# Mutating a nanobody against a Methylocystis STAS domain-containing protein

The target is a STAS domain-containing protein from Methylocystis.

Target sequence: MKLEIAELDHGVLEILLSGRLDVDGALEIDEDFKNAVAGKRHVVVDLSNVDYLASLGIRTLVLGAKTASNIGGKLVVLAPQRNVEKVLRESNIDTLIPIIRDVAEVDLVFGL

Starting nanobody, numbered sequentially like the target: EVQLVESGGGLVQAGGSLRLSCVASGILVSKRDMAWYRQPPGNERDWVATIVDGFKIYADSVKGRFTVSRDNAKNTLYLQMNSLEPEDTATYYCWDENLQIWGQGTLVTVSS

Structure prediction before any mutation:
Amino acid sequence: MKLEIAELDHGVLEILLSGRLDVDGALEIDEDFKNAVAGKRHVVVDLSNVDYLASLGIRTLVLGAKTASNIGGKLVVLAPQRNVEKVLRESNIDTLIPIIRDVAEVDLVFGL
Amino acid sequence: EVQLVESGGGLVQAGGSLRLSCVASGILVSKRDMAWYRQPPGNERDWVATIVDGFKIYADSVKGRFTVSRDNAKNTLYLQMNSLEPEDTATYYCWDENLQIWGQGTLVTVSS
């Protein structure tokens, strides 16, 4: 599991995840993910290169979303693969974490 | 000062049930992202369950058998453990996801 950080327009944090977000993958990035989200109001987690999502990975995303929400912000996921999107929706995580398909939606979802 | 105090551990036969309690002071459990971890003898601490607002997320090894919940009036986090197996033998710890503090642990031993 690899984590990369970028900044999009309007100070939006982009976190790109690559690999499997399983037990081992979530543990590998846990501290870096927490640190990246800390203090950020607008967070996009790009899941386009994530091919598997397990329960500990769901925990990672939910905690990140709560961190952003606590300071009046929002965390969204971008372009999850079909199997990953299915897991997110079946877990009702999409009620807390909006799912967008294209980077062009970023400004609209954050009201920028 | 924040303290987490686990209790309710003990010896139980396989197939049995046990409810663990984590009484908090210095924080309101209703406002916290909380978790249960366990440390089997001679092994590392493993994640068991996390509760964030209304979301409850479980490790695959305990899904359908364990339930995390809160009692806000008693400021207590619970772990209901059903259909216990010898592999569930461990010291169980309460954890605050944001303050990153542990309780002292409570030992659960499941005999065959």

All structures and binding outcomes here are computed predictions, and none has been measured.

## Asp33Glu, Val52Gln and Ile57Trp

The starting nanobody is the first baseline. Its Asp33, in CDR1, touches target Leu63 and forms a salt bridge with target Lys66. In CDR2, Val52 meets target Val62 and Lys66, while Ile57 nestles against target Ser55, Ile58, Arg59 and Val62. What happens when all three grow?

Result: The variant is predicted to be strongly deleterious. It has no reliable placement on the target. Crowding is plausible, but no single mutation can be blamed.

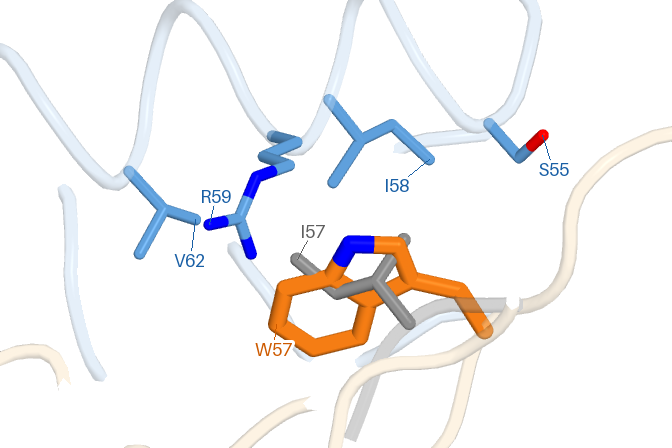
Ile57Trp near target Ser55, Ile58, Arg59 and Val62, with the old side chain gray, the new one orange and the target's residues blue. Only one of the repeated predictions is pictured each time, with dashes for its possible hydrogen bonds; some don't hold up in repeat predictions, and the text doesn't count them.

## Asp33Met and Phe55Asn

Asp33 pairs with target Lys66, and Phe55 in CDR2 rests on target Ile93 and Leu96. Can one position turn hydrophobic while the other turns polar?

Result: This pair scores far below the baseline. The docking becomes uncertain, perhaps because a salt bridge and a hydrophobic contact are given up together.

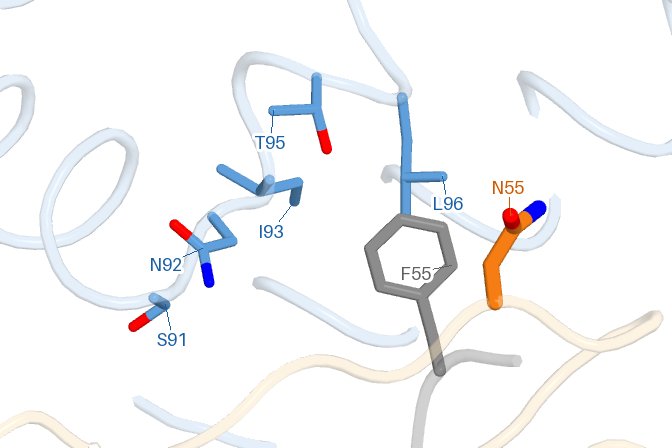
Phe55Asn beside target Ser91, Asn92, Ile93, Thr95 and Leu96.

## Gly54Lys

Gly54, in CDR2, has no lasting contact with the target. What does a long, positive side chain do here?

Result: The mutation is predicted to be beneficial and joins the baseline. Lys54 only grazes target Thr95, which hardly explains the gain. Replacing a flexible glycine may steady the loop.

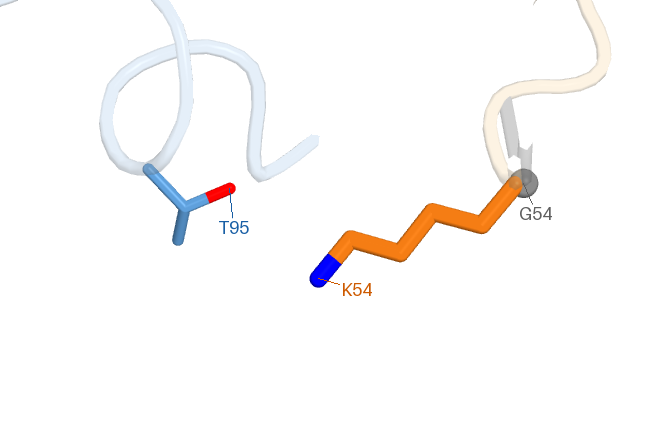
Gly54Lys beside target Thr95.

## Asp33Asn and Phe55Tyr

Asp33 contacts target Leu63 and Lys66, and Phe55 lies against target Ile93 and Leu96. How does removing a charge from one and adding a hydroxyl to the other work out?

Result: The variant scores below the baseline. Tyr55 keeps the ring's contacts and adds a hydrogen bond to target Thr95. Asn33 still touches target Leu63 but has no salt bridge, and the nanobody's Ile57 loses target Ser55. The missing charge may outweigh the new bond, though this pair cannot separate the effects.

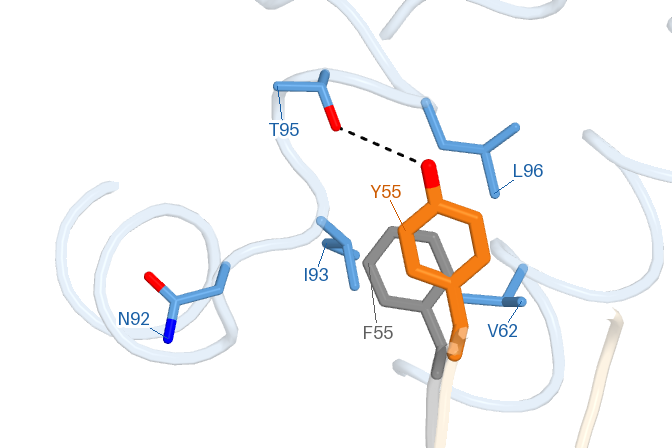
Phe55Tyr with target Val62, Asn92, Ile93, Thr95 and Leu96.

## Lys54Ser and Phe55Pro

Lys54 brushes target Thr95, next to where Phe55 covers target Ile93 and Leu96. How does CDR2 respond to serine and proline?

Result: The combination is predicted to be very damaging. No dependable binding mode emerges. Proline removes the aromatic ring and constrains the backbone, which could disrupt the loop, although losing Lys54 may also contribute.

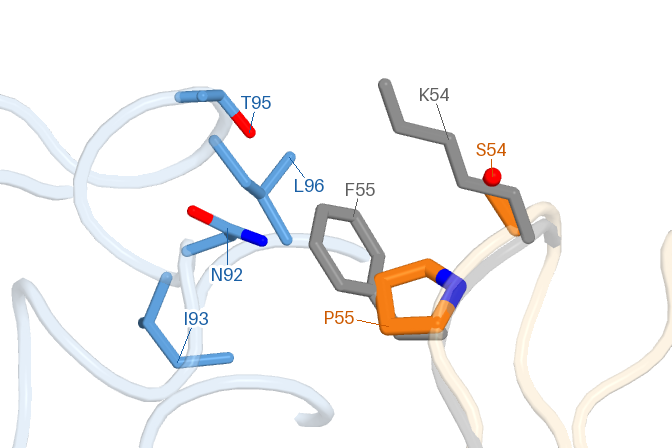
Phe55Pro and Lys54Ser, laid onto the earlier design's pose, near target Asn92, Ile93, Thr95 and Leu96.

## Asp33Asn

Asp33 touches target Leu63 and pairs with target Lys66. What follows from swapping its carboxylate for an amide, with nothing else changed?

Result: On its own, the mutation is predicted to be deleterious. Asn33 retains the contact with target Leu63 but loses the salt bridge. Since the two side chains are nearly the same size, charge is the likely difference.

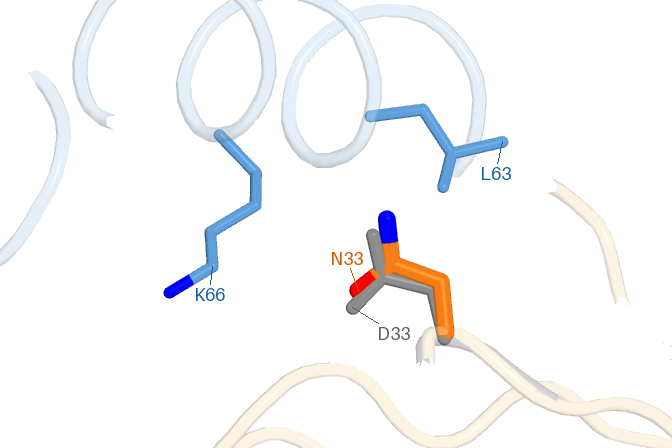
Asp33Asn beside target Leu63 and Lys66.

## Asp33Ile and Ile57Leu

Asp33 faces target Leu63 and Lys66, while Ile57 fits against target Ser55, Ile58, Arg59 and Val62. Do branched hydrophobic replacements suit these sites?

Result: The variant scores far below the baseline. Its position on the target is unresolved. Isoleucine cannot form a salt bridge, and leucine's different branching might alter the fit, but their shares of the loss are unknown.

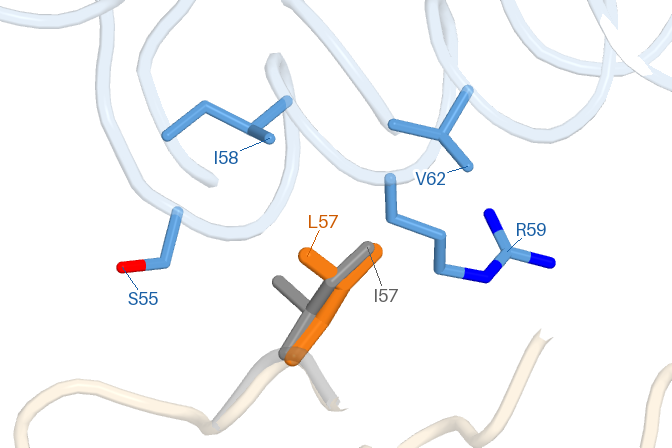
Ile57Leu, laid onto the earlier design's pose, among target Ser55, Ile58, Arg59 and Val62.

## Thr50Arg, Lys54Tyr and Gln100Asp

In CDR2, Thr50 rests against target Arg59 and Lys54 skims target Thr95. Gln100, in CDR3, just reaches target Lys34. What comes of rearranging charges across both loops?

Result: Together, these mutations are predicted to be strongly deleterious. No convincing complex forms. A bulky, positive Arg50 could crowd and repel target Arg59, though the other mutations may share responsibility.

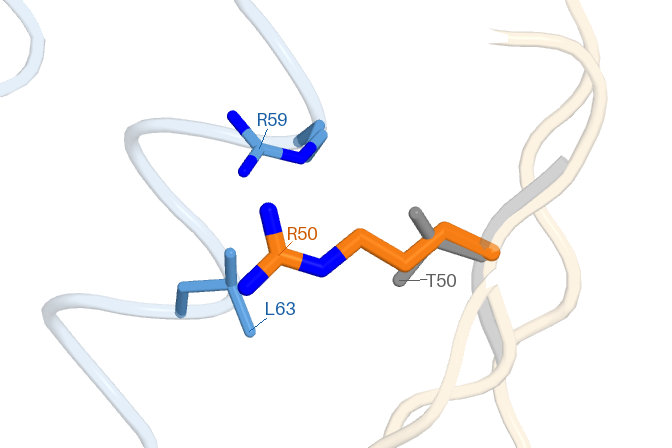
Thr50Arg, laid onto the earlier design's pose, near target Arg59 and Leu63.

## Asp53Ile and Gln100Glu

Asp53, in CDR2, leans on target Lys66 and forms a salt bridge with it. Gln100 makes slight contact with target Lys34. Can a negative charge move from one loop to the other?

Result: The exchange scores below the baseline. Glu100 gains a salt bridge with target Lys34, Ile53 lies against target Lys66 and Leu96, and the nanobody's Val52 reaches target Leu63. These additions apparently fail to repay the lost charge pairing with target Lys66.

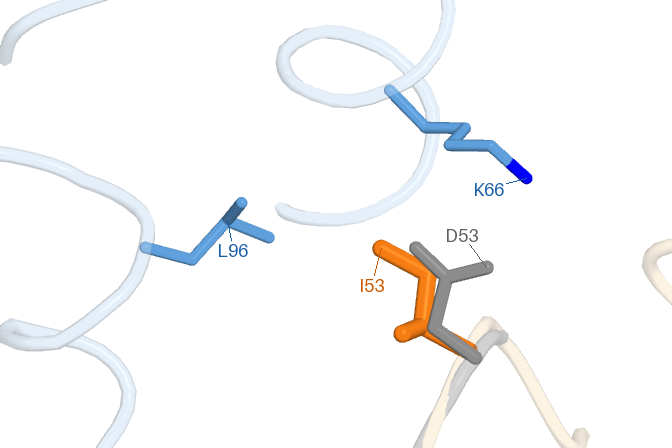
Asp53Ile beside target Lys66 and Leu96.

## Phe55Tyr and Tyr58Leu

Phe55 sits on target Ile93 and Leu96. Tyr58, also in CDR2, makes a backbone hydrogen bond to target Ser55. What if one position gains a tyrosine as the other loses one?

Result: This pair is predicted to be advantageous and becomes part of the baseline. Tyr55 preserves the hydrophobic contacts and hydrogen-bonds to target Thr95. Leu58 keeps the backbone bond, and framework Asp60 adds one to the backbone of target Ser55. Tyrosine seems suited to a hydrophobic patch with a polar rim, but neither mutation is tested alone.

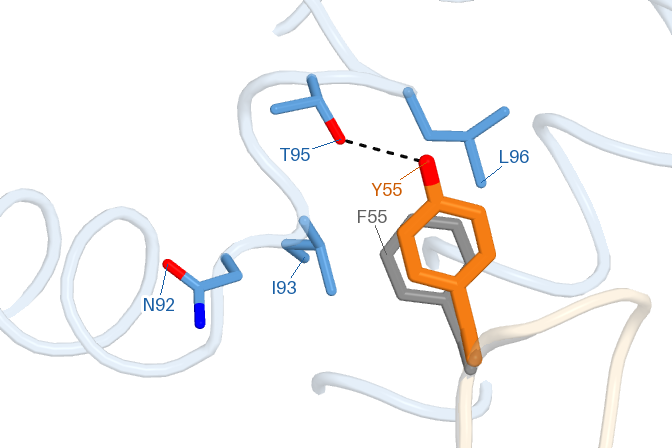
Phe55Tyr beside target Asn92, Ile93, Thr95 and Leu96.

## Asp33Asn on the new baseline

With Tyr55 and Leu58 in place, Asp33's only steady contact is its salt bridge to target Lys66. Does asparagine behave differently in this setting?

Result: Again the mutation is predicted to be deleterious. Asn33 settles against target Leu63 and the bridge disappears. The same outcome on two backgrounds strengthens the case for a negative charge here.

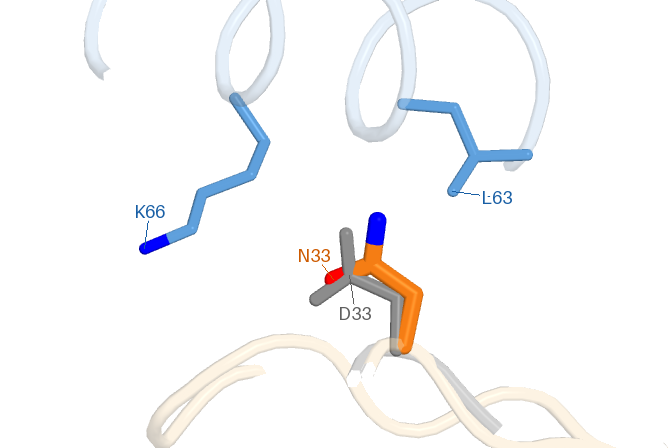
Asp33Asn with target Leu63 and Lys66.

## Lys56Thr

Lys56 lies in CDR2 between interface residues, yet has no stable target contact itself. How does a shorter, uncharged residue fare?

Result: The mutation is predicted to be neutral, and the baseline keeps Lys56. Thr56 also stays clear of the target. Elsewhere, Ile57 loses target Arg59 and Asp60 loses its bond to the backbone of target Ser55, so some contacts can evidently shift at little predicted cost.

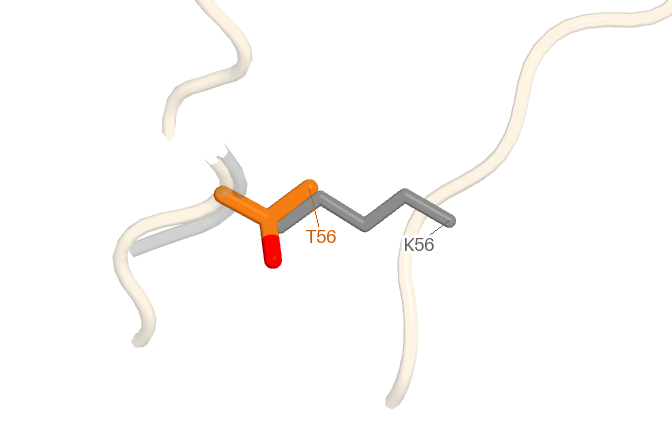
Lys56Thr, with no target residue close enough to draw.

## Asp33Trp

Asp33 forms its salt bridge with target Lys66. What does a large aromatic side chain do in its place?

Result: Tryptophan scores far below the baseline. The nanobody no longer finds a well-defined placement. This exceeds the loss with asparagine, suggesting that bulk adds a penalty beyond the missing charge.

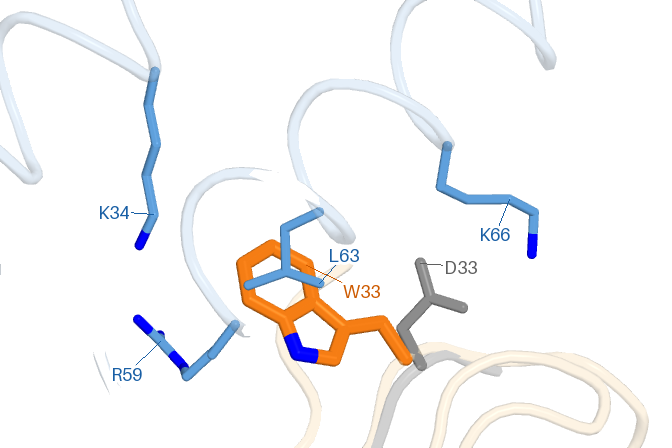
Asp33Trp, laid onto the earlier design's pose, near target Lys34, Arg59, Leu63 and Lys66.

## Asp53Ser

Asp53 also lies against target Lys66 and pairs with its charge. Can a small polar residue fill that role?

Result: The substitution is predicted to be damaging. Ser53 has only marginal contact with target Lys66 and no salt bridge. Like the earlier variant containing Ile53, this suggests that the lysine favors an acidic partner here as well as at position 33.

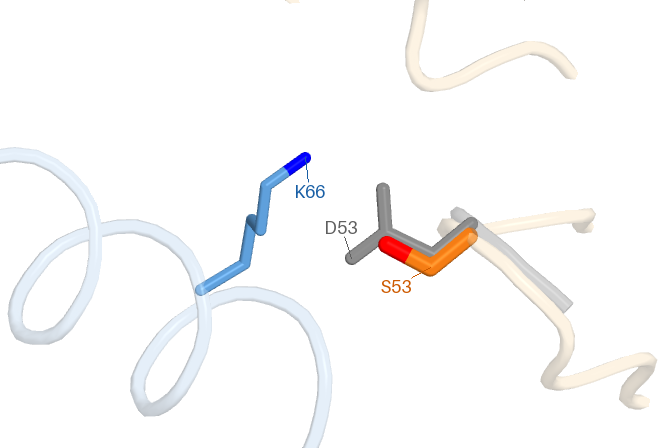
Asp53Ser beside target Lys66.

## Leu28Asp, Lys31Ser and Arg32Glu

Leu28, Lys31 and Arg32 lie in CDR1, and none holds a steady contact with the target. What is the effect of making this loop more negative?

Result: The trio is predicted to be beneficial and is carried forward. The new residues make no steady target contacts either, and the nanobody's Thr50 loses target Arg59, so contacts do not explain the gain. A more acidic loop may complement the face bearing target Lys34, Arg59 and Lys66, but no single mutation can be credited.

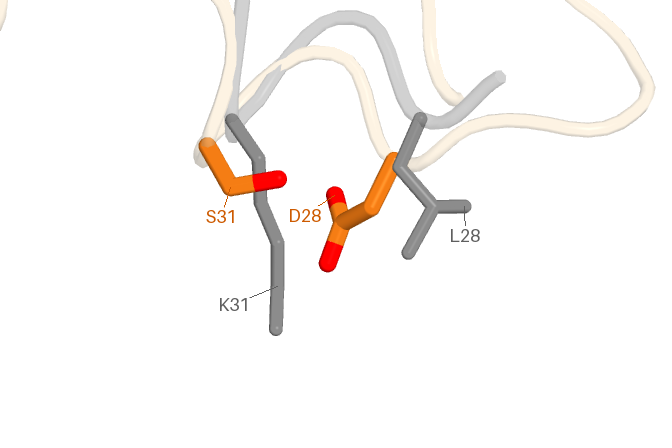
Leu28Asp and Lys31Ser, with no target residue close enough to draw.

## Ile57Phe

Ile57 sits snugly against target Ser55, Ile58, Arg59 and Val62. How does an aromatic ring fit there?

Result: Phenylalanine is predicted to be strongly deleterious. It keeps these contacts except for target Ser55, and its neighbors rearrange. Asp33 and Val52 gain target Leu63, and Thr50 regains target Arg59. However, framework Tyr37 and Trp47 both lose target Arg59, and Val52 loses target Lys66. The site appears sensitive to shape, consistent with the variants containing Trp57 and Leu57.

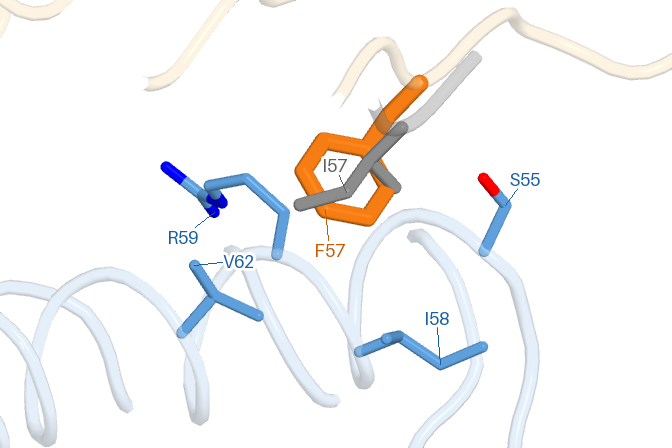
Ile57Phe among target Ser55, Ile58, Arg59 and Val62.

## Tyr55Phe and Glu97Thr

Tyr55 covers target Ile93 and Leu96, hydrogen-bonding to target Thr95 and the backbone of target Leu96. Glu97, in CDR3, forms salt bridges with target Lys34 and Arg59 and touches target Leu63. What happens without the tyrosine's hydroxyl and the glutamate's charge?

Result: The variant scores far below the baseline. Phe55 retains only target Leu96, and Thr97 merely brushes target Leu63, although Thr50 regains target Arg59. The lost hydrogen bonds and salt bridges probably account for the drop, in unknown proportions.

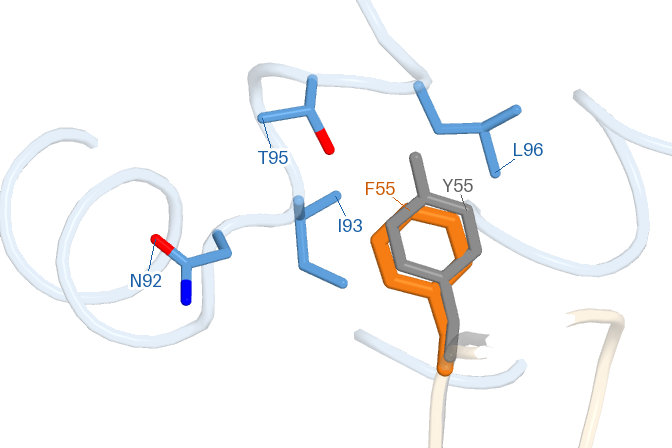
Tyr55Phe beside target Asn92, Ile93, Thr95 and Leu96.

## What this target wants from a binder

The best design carries Leu28Asp, Lys31Ser, Arg32Glu, Gly54Lys, Phe55Tyr and Tyr58Leu. It scores far above the starting nanobody, and its interface is predicted with confidence.

Final sequence: EVQLVESGGGLVQAGGSLRLSCVASGIDVSSEDMAWYRQPPGNERDWVATIVDKYKILADSVKGRFTVSRDNAKNTLYLQMNSLEPEDTATYYCWDENLQIWGQGTLVTVSS

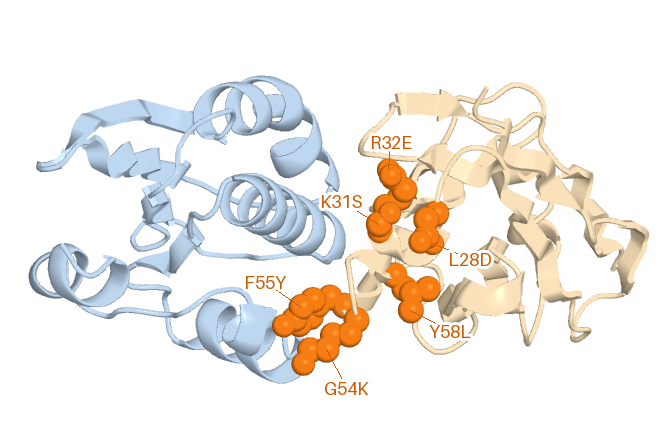
The final complex, with the target pale blue, the nanobody pale orange and side chains that differ from the start as orange spheres.

The predictions favor acidic partners for the target's basic residues: Asp33 and Asp53 for target Lys66, and Glu97 for target Lys34 and Arg59. The evidence is clearest for the aspartates, each tested alone. A more negative CDR1 and Lys54 are also favored, despite making little or no direct contact.

The hydrophobic surfaces appear to call for particular shapes. The preferred arrangement has compact Val52 and Ile57 around target Val62, with Tyr55 on target Ile93 and Leu96, within hydrogen-bonding reach of target Thr95. Framework Tyr37 and Trp47 support target Arg59, while Asp60, Lys63 and the backbone of Leu58 hydrogen-bond to target Ser55. These framework residues are never mutated, so their importance is inferred from contacts alone.

The predictions disfavor removing either aspartate's charge and placing an aromatic ring at position 33 or 57. With less certainty, they argue against losing the ring at 55, neutralizing position 97 or putting arginine at 50, opposite target Arg59.